# Side-chain replacements in a nanobody against cilia- and flagella-associated protein 70

The target was cilia- and flagella-associated protein 70 isoform X3 from Anabrus simplex, possibly just one domain of it.

Target: MILHMICILLGNCYLKYKQHKEAEKILYAISLVSPSTMTWCYLGIALYEQRKYLEAEMALSEALRLDSSCPIVWAYLALINLQHEREWEYEQCFQQAIDFNLSNCLRNRIIHIRDVRIILDSWHEEMP

Starting nanobody: QVQLQESGGGLVQAGGSLRLSCTTSGLNFDAYTMSWFRQAPGEEREFVGAINWNNGSTDYADSVKGRFTISRDNAKNTFYLQMNSLKTEDTAVYYCAAVLIYRKPTVGNMDYWGQGTQVTVSS

The site was mostly helical, with exposed hydrophobic target residues (Leu64, Trp74, Leu77, Trp88) among polar ones (Glu57, Ser61, Arg65, Gln96). Numbering is sequential along each chain, not an antibody scheme. All structures and binding outcomes were computed, and none was tested experimentally.

## D30Q, I101M and Y102N

In the binder's CDR1, Asp30 grazed target Ser68. In CDR3, Ile101 packed on target Trp74, while Tyr102 hydrogen-bonded to Glu57 and Ser61 and lay against Leu64, Trp74, Leu77, Glu89 and Cys93. As a result of these replacements, predicted affinity increased.

Gln30 gained a backbone hydrogen bond with Ser68 and Met101 stayed on Trp74, but Asn102 touched only Leu77, and binder Arg103 lost its salt bridge to Glu57. The contacts hardly explain the gain. This mutant became the running best.

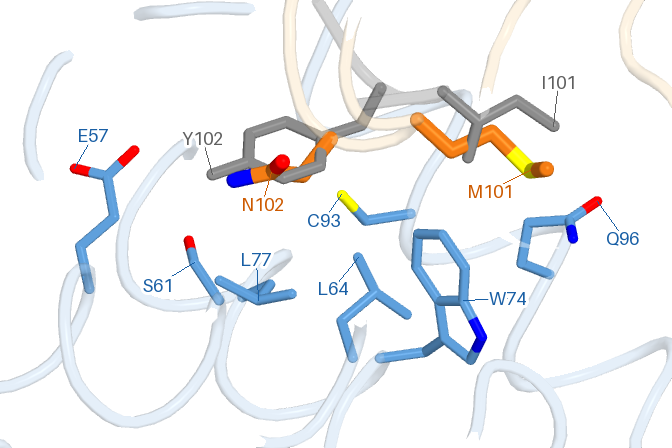
Y102N and I101M near target Glu57, Trp74 and Leu77, with old side chains gray, new ones orange and target residues blue. Only one of the repeated predictions is pictured each time, with dashes for its possible hydrogen bonds; the description keeps to bonds found in a majority of the models.

## A31S and Y32I

In CDR1, Ala31 brushed target Leu64, Arg65 and Ser68, and Tyr32 had only slight contact with Arg65. With these replacements, the binder appeared in the model to bind far less tightly.

No reliable pose emerged. Such light contacts explain little, though the aromatic ring may have supported the loop.

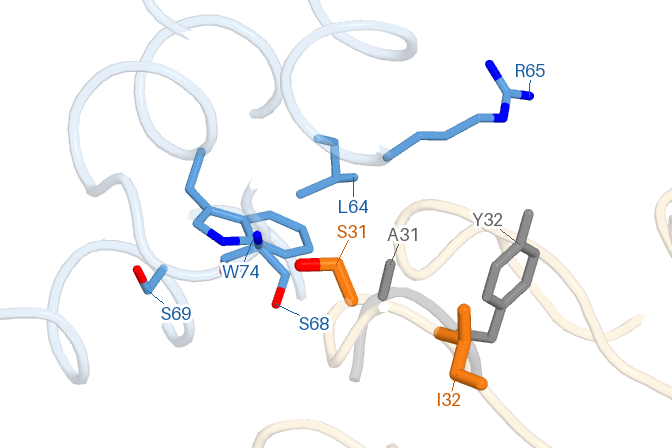
A31S and Y32I laid onto the earlier pose, near target Leu64, Arg65 and Ser68.

## N102Y and R103K

Binder Asn102 rested on target Leu77, and Arg103 skimmed Glu57, Trp88 and Glu89. Against the running best, the predicted advantage went to the mutant.

Tyr102 recovered its Glu57 hydrogen bond and broad packing, Lys103 stayed peripheral, and binder Pro105 lost its packing on Trp88. The ring covering hydrophobic surface was the likelier contributor. Both replacements were kept.

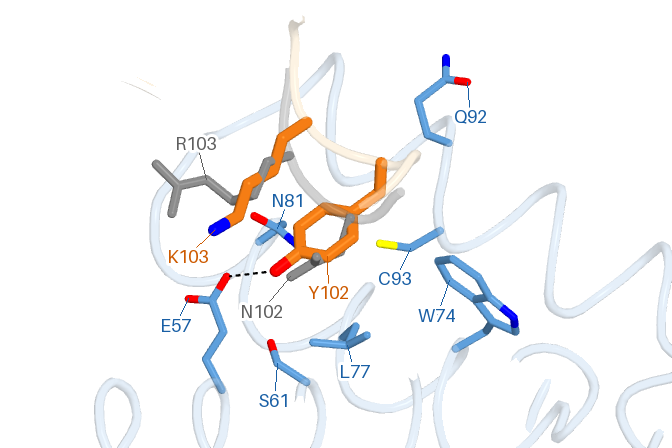
N102Y and R103K near target Glu57, Trp74 and Leu77.

## L100A and Y102F

In CDR3, Leu100 packed on target Ser61, Leu64 and Arg65, and Tyr102 bonded to Glu57. The mutant was predicted to be a much poorer binder than the running best.

It could not be placed with confidence. Losing leucine's bulk, tyrosine's hydroxyl or both may have been responsible.

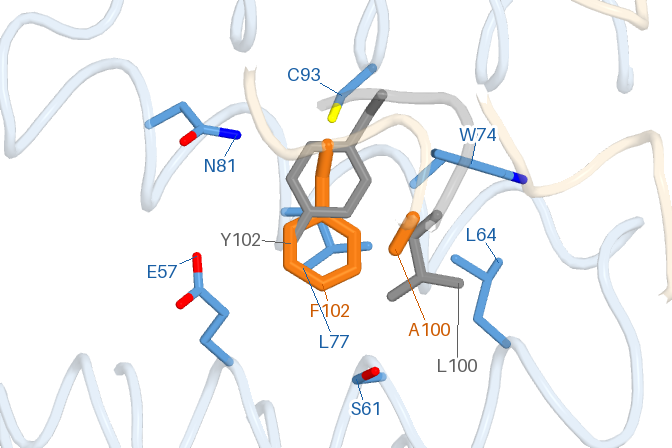
Y102F and L100A near target Glu57, Ser61 and Leu64.

## Y32N and L100I

Binder Tyr32 now hydrogen-bonded to target Arg65, which Leu100 also touched. These replacements sharply reduced predicted affinity.

The pose was uncertain. Asparagine is shorter than tyrosine and isoleucine branches closer to the backbone than leucine, so either could have spoiled the fit around Arg65.

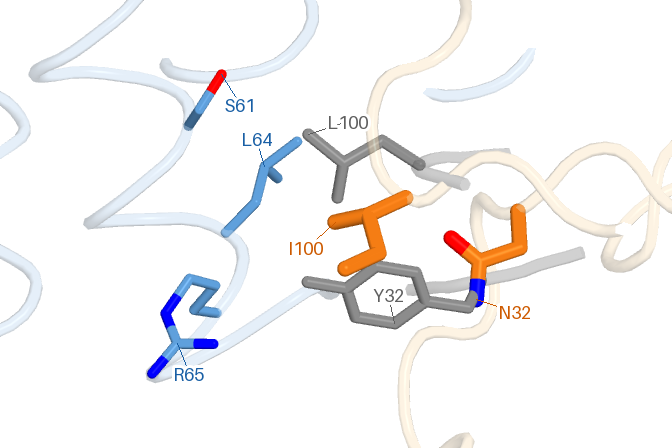
L100I and Y32N near target Ser61, Leu64 and Arg65.

## Y32R, Y102R and Y112H

Binder Tyr32 and Tyr102 bonded to target Arg65 and Glu57 respectively, while CDR3's Tyr112 grazed Arg65. After these replacements, computed affinity fell steeply.

No dependable complex formed in the model. Arg32 may have repelled Arg65, and Arg102 would have brought charge onto largely hydrophobic surface.

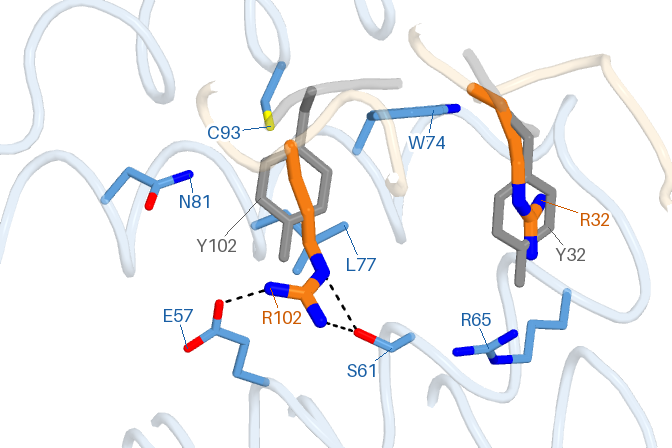
Y102R and Y32R near target Glu57, Arg65 and Trp74.

## M101R

Binder Met101 lay against target Trp74 and Gln96. With M101R, the binder was predicted to bind more tightly.

Arg101 kept the Trp74 packing and added a hydrogen bond to Gln96. Arginine probably suited this spot because its long chain can rest on a ring while its tip donates hydrogen bonds. It was carried forward.

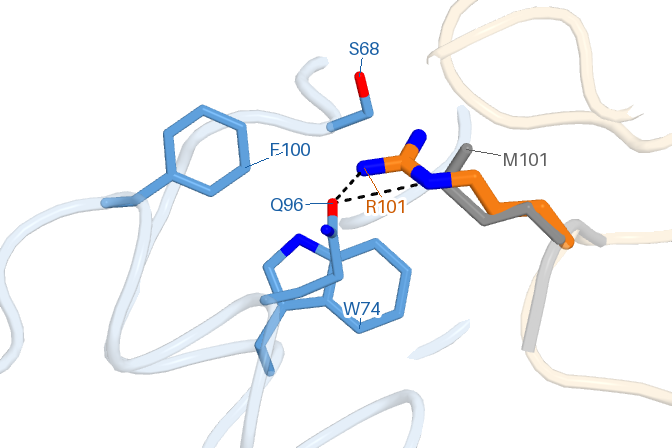
M101R near target Trp74, Gln96 and Phe100.

## Y32Q, Y102L and Y112Q

The binder's Tyr32 bonded to target Arg65, Tyr112 brushed it, and Tyr102 covered the patch around Trp74 and Leu77. In predicted binding, the running best had a large advantage.

The mutant had no convincing pose. Leucine preserved hydrophobicity but could not bond to Glu57, although the other replacements may have mattered as much.

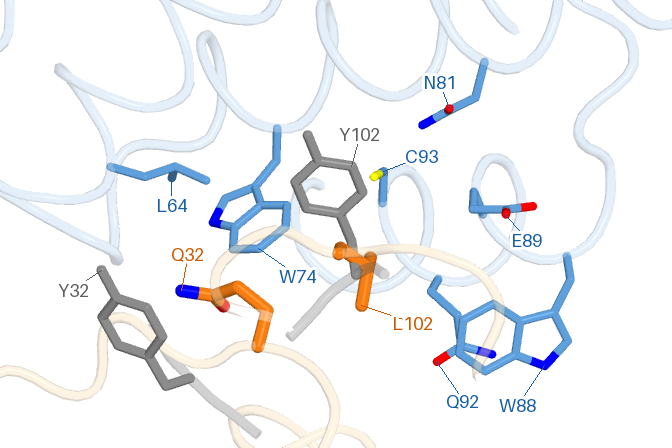
Y102L and Y32Q near target Leu64, Trp74 and Cys93.

## N28T and Q30D

In CDR1, Asn28 hydrogen-bonded to the backbone of target Arg65, and Gln30 now only grazed Ser68. This mutant was expected to bind more poorly than the running best.

Thr28 kept the bond and Asp30 stayed marginal, so the contacts left the decline unexplained.

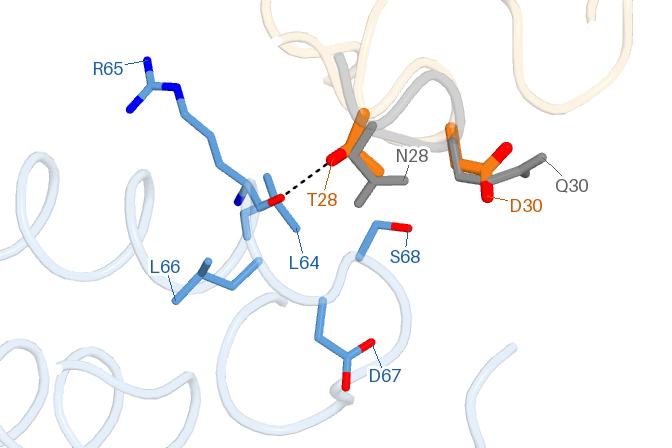
N28T and Q30D near target Arg65 and Ser68.

## N28D and K104R

Binder Asn28 bonded to the target's Arg65 backbone, and CDR3's Lys104 packed on Trp88. The replacements reduced predicted affinity.

Arg104 stayed on Trp88, but Asp28 merely brushed Arg65 and Ser68. Aspartate lacks asparagine's hydrogen-bond donor, which plausibly explains the missing bond.

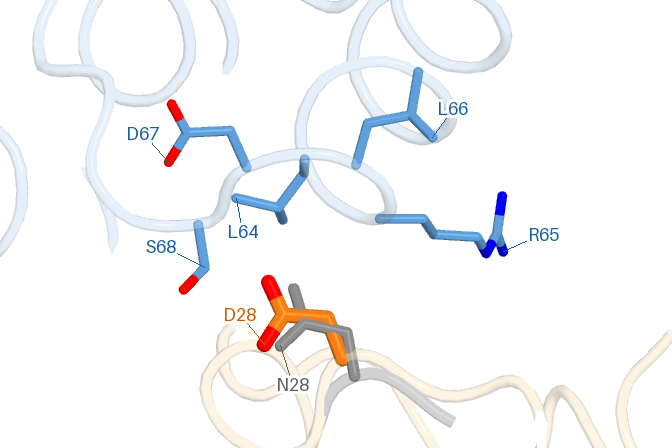
N28D near target Arg65, Asp67 and Ser68.

## F29L and Q30D

Binder Phe29 had no lasting target contact, and Gln30 skimmed target Ser68. As a result of this pair, modelled affinity rose.

Leu29 also stayed off the target, and Asp30 remained marginal. The contacts offer no explanation, though leucine might have changed how CDR1 sat. Both were kept, returning position 30 to its starting residue.

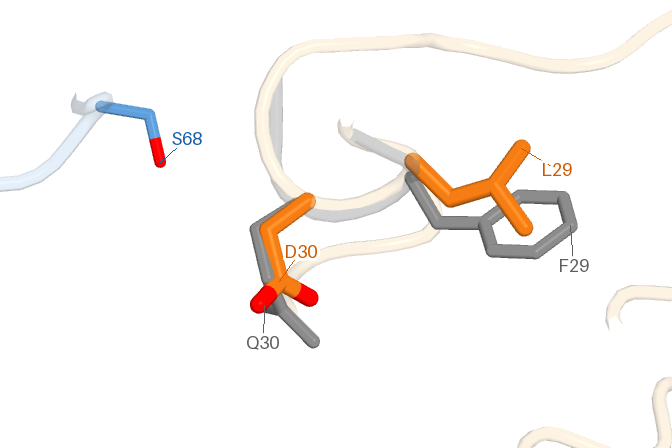
Q30D and F29L, with target Ser68.

## K104R

Binder Lys104 rested on target Trp88. With K104R alone, the binder appeared in the model to bind about as tightly.

Arg104 packed on the same ring, suggesting that either long, basic side chain would do and that N28D caused the earlier pair's decline. Lysine stayed.

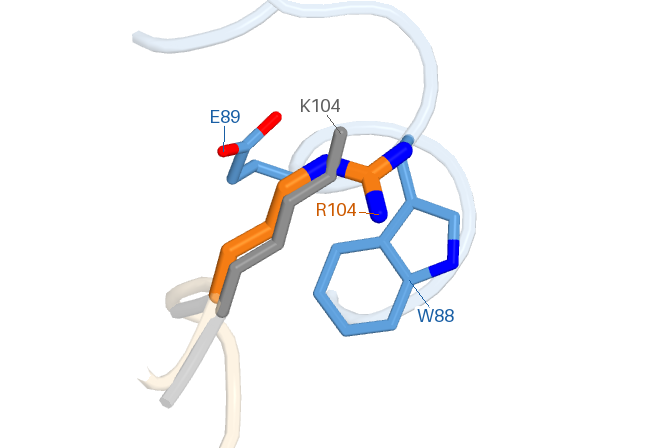
K104R near target Trp88 and Glu89.

## D111G

In CDR3, Asp111 formed a salt bridge with target Arg65. Between D111G and the running best, the prediction favored the running best.

Gly111 made no steady contact, and binder Leu100 lost its packing on Arg65. The carboxylate probably both paired with the arginine and held it against the leucine.

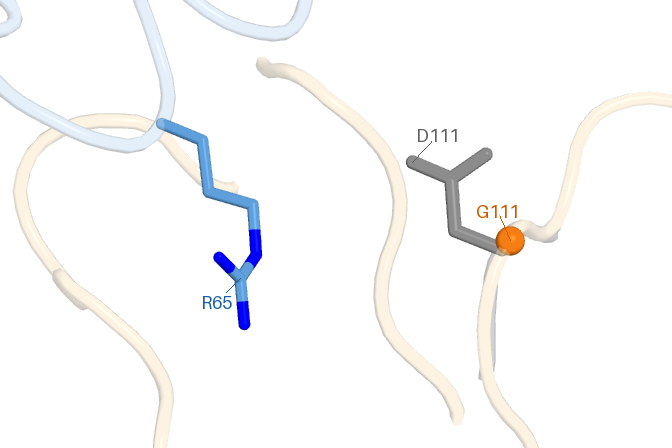
D111G, with target Arg65.

## L100M and Y102G

Binder Leu100 and Tyr102 both packed on target Leu64, with Tyr102 extending to Glu57. The mutant was predicted to be a far poorer binder than the running best.

Its placement was unreliable. Glycine removed a broadly contacting side chain and may have loosened CDR3, while methionine's share could not be separated.

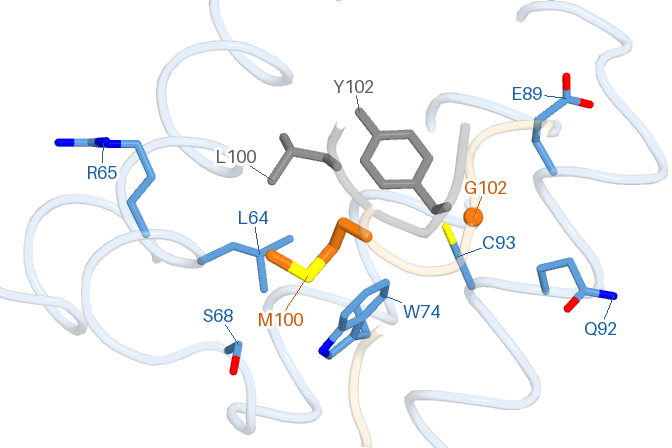
Y102G and L100M near target Leu64, Trp74 and Cys93.

## R101K and Y112W

Binder Arg101 packed on target Trp74 and Gln96 and bonded to the latter, while Tyr112 brushed Arg65. These replacements greatly reduced computed affinity.

Lys101 reproduced arginine's contacts, but Trp112 made no steady contact, and binder Asn28 lost its bond to the Arg65 backbone. The bulky indole may have disturbed that region, though neither replacement was tried alone.

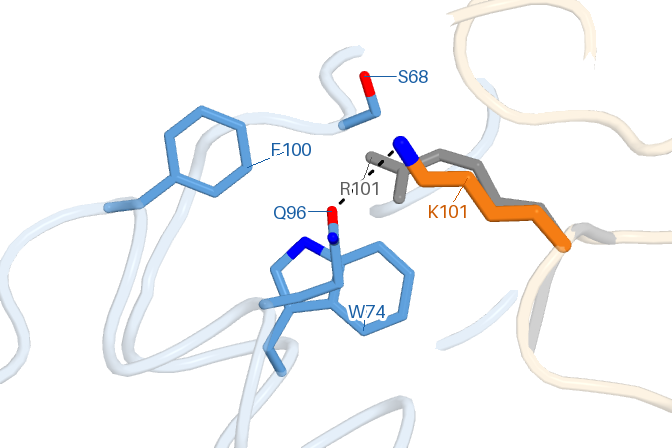
R101K near target Trp74, Gln96 and Phe100.

## R101G and K103R

Binder Arg101 engaged target Trp74 and Gln96, while Lys103 lightly touched Glu57, Trp88 and Glu89. Following these replacements, predicted affinity dropped sharply.

No trustworthy pose was found. Earlier designs had accommodated Arg103, so stripping the side chain at 101 was the likelier cause.

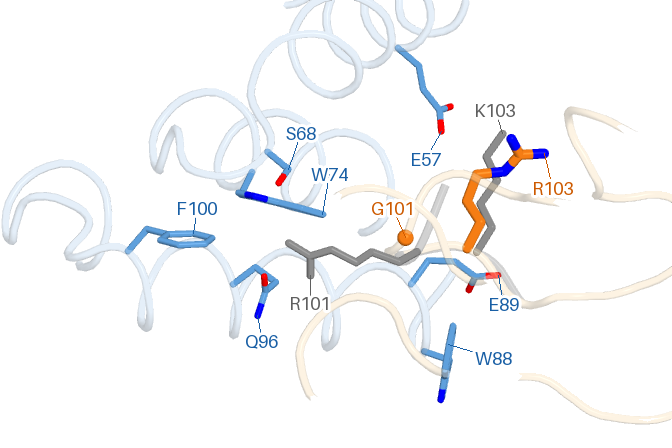
R101G and K103R laid onto the earlier pose, near target Glu57, Trp74 and Gln96.

## D111K and Y112F

Binder Asp111 paired with target Arg65, which Tyr112 grazed. With these replacements, the binder was expected to bind less tightly.

Phe112 still grazed Arg65, but Lys111 made no steady contact, and binder Leu100 again lost its Arg65 packing. The resemblance to D111G pointed to the missing salt bridge.

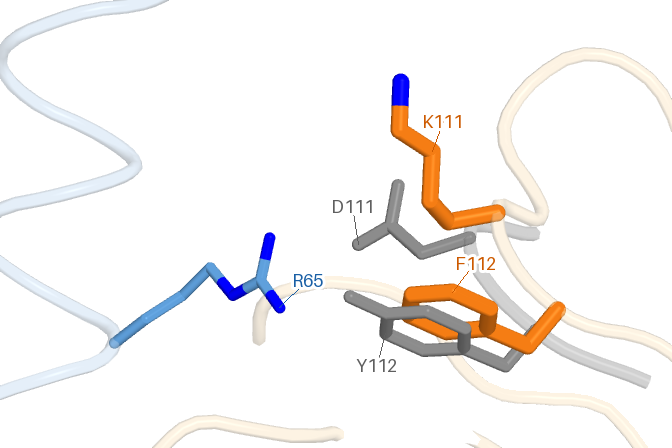
D111K and Y112F, with target Arg65.

## The overall best design

The best design came from the F29L and Q30D mutant and differed from the start by F29L, I101R and R103K. It had a confidently modelled interface and was predicted to bind far better than the start.

Final nanobody: QVQLQESGGGLVQAGGSLRLSCTTSGLNLDAYTMSWFRQAPGEEREFVGAINWNNGSTDYADSVKGRFTISRDNAKNTFYLQMNSLKTEDTAVYYCAAVLRYKKPTVGNMDYWGQGTQVTVSS

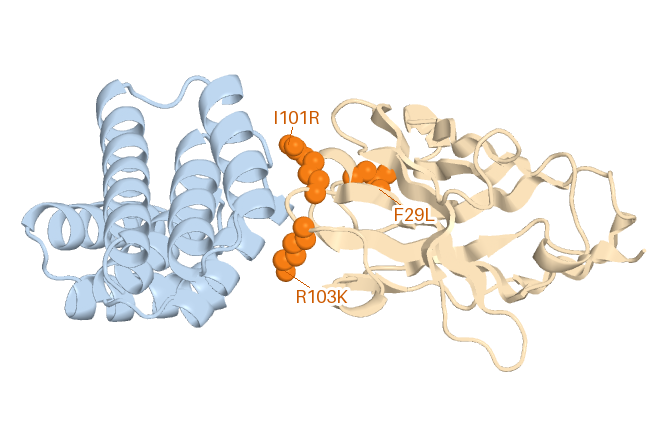
The final complex, with the target pale blue, the binder pale orange and side chains that differ from the start as orange spheres.

## What this target wants from a binder

The predictions favored surrounding target Arg65 with binder Asn28 bonding to its backbone, Tyr32 as another hydrogen-bond partner, Leu100 for packing and Asp111 for a salt bridge. They also favored binder Tyr102, whose ring covered the Leu64, Trp74 and Leu77 patch while its hydroxyl reached Glu57. Position 101 did best with arginine spanning target Trp74 and Gln96, and 104 accepted lysine or arginine against Trp88. Binder Leu29 and Lys103 arrived in improved mutants, but their own contributions remained unclear.

The predictions argued against removing the acid at binder position 111, introducing one at 28, or putting glycine at 101 or 102. Every mutant that replaced Tyr32 or Leu100 lost its pose, and Tyr102 was exchanged favorably only in the early Asn102 mutant. Those changes always came with others, so the case for keeping each residue is suggestive rather than settled.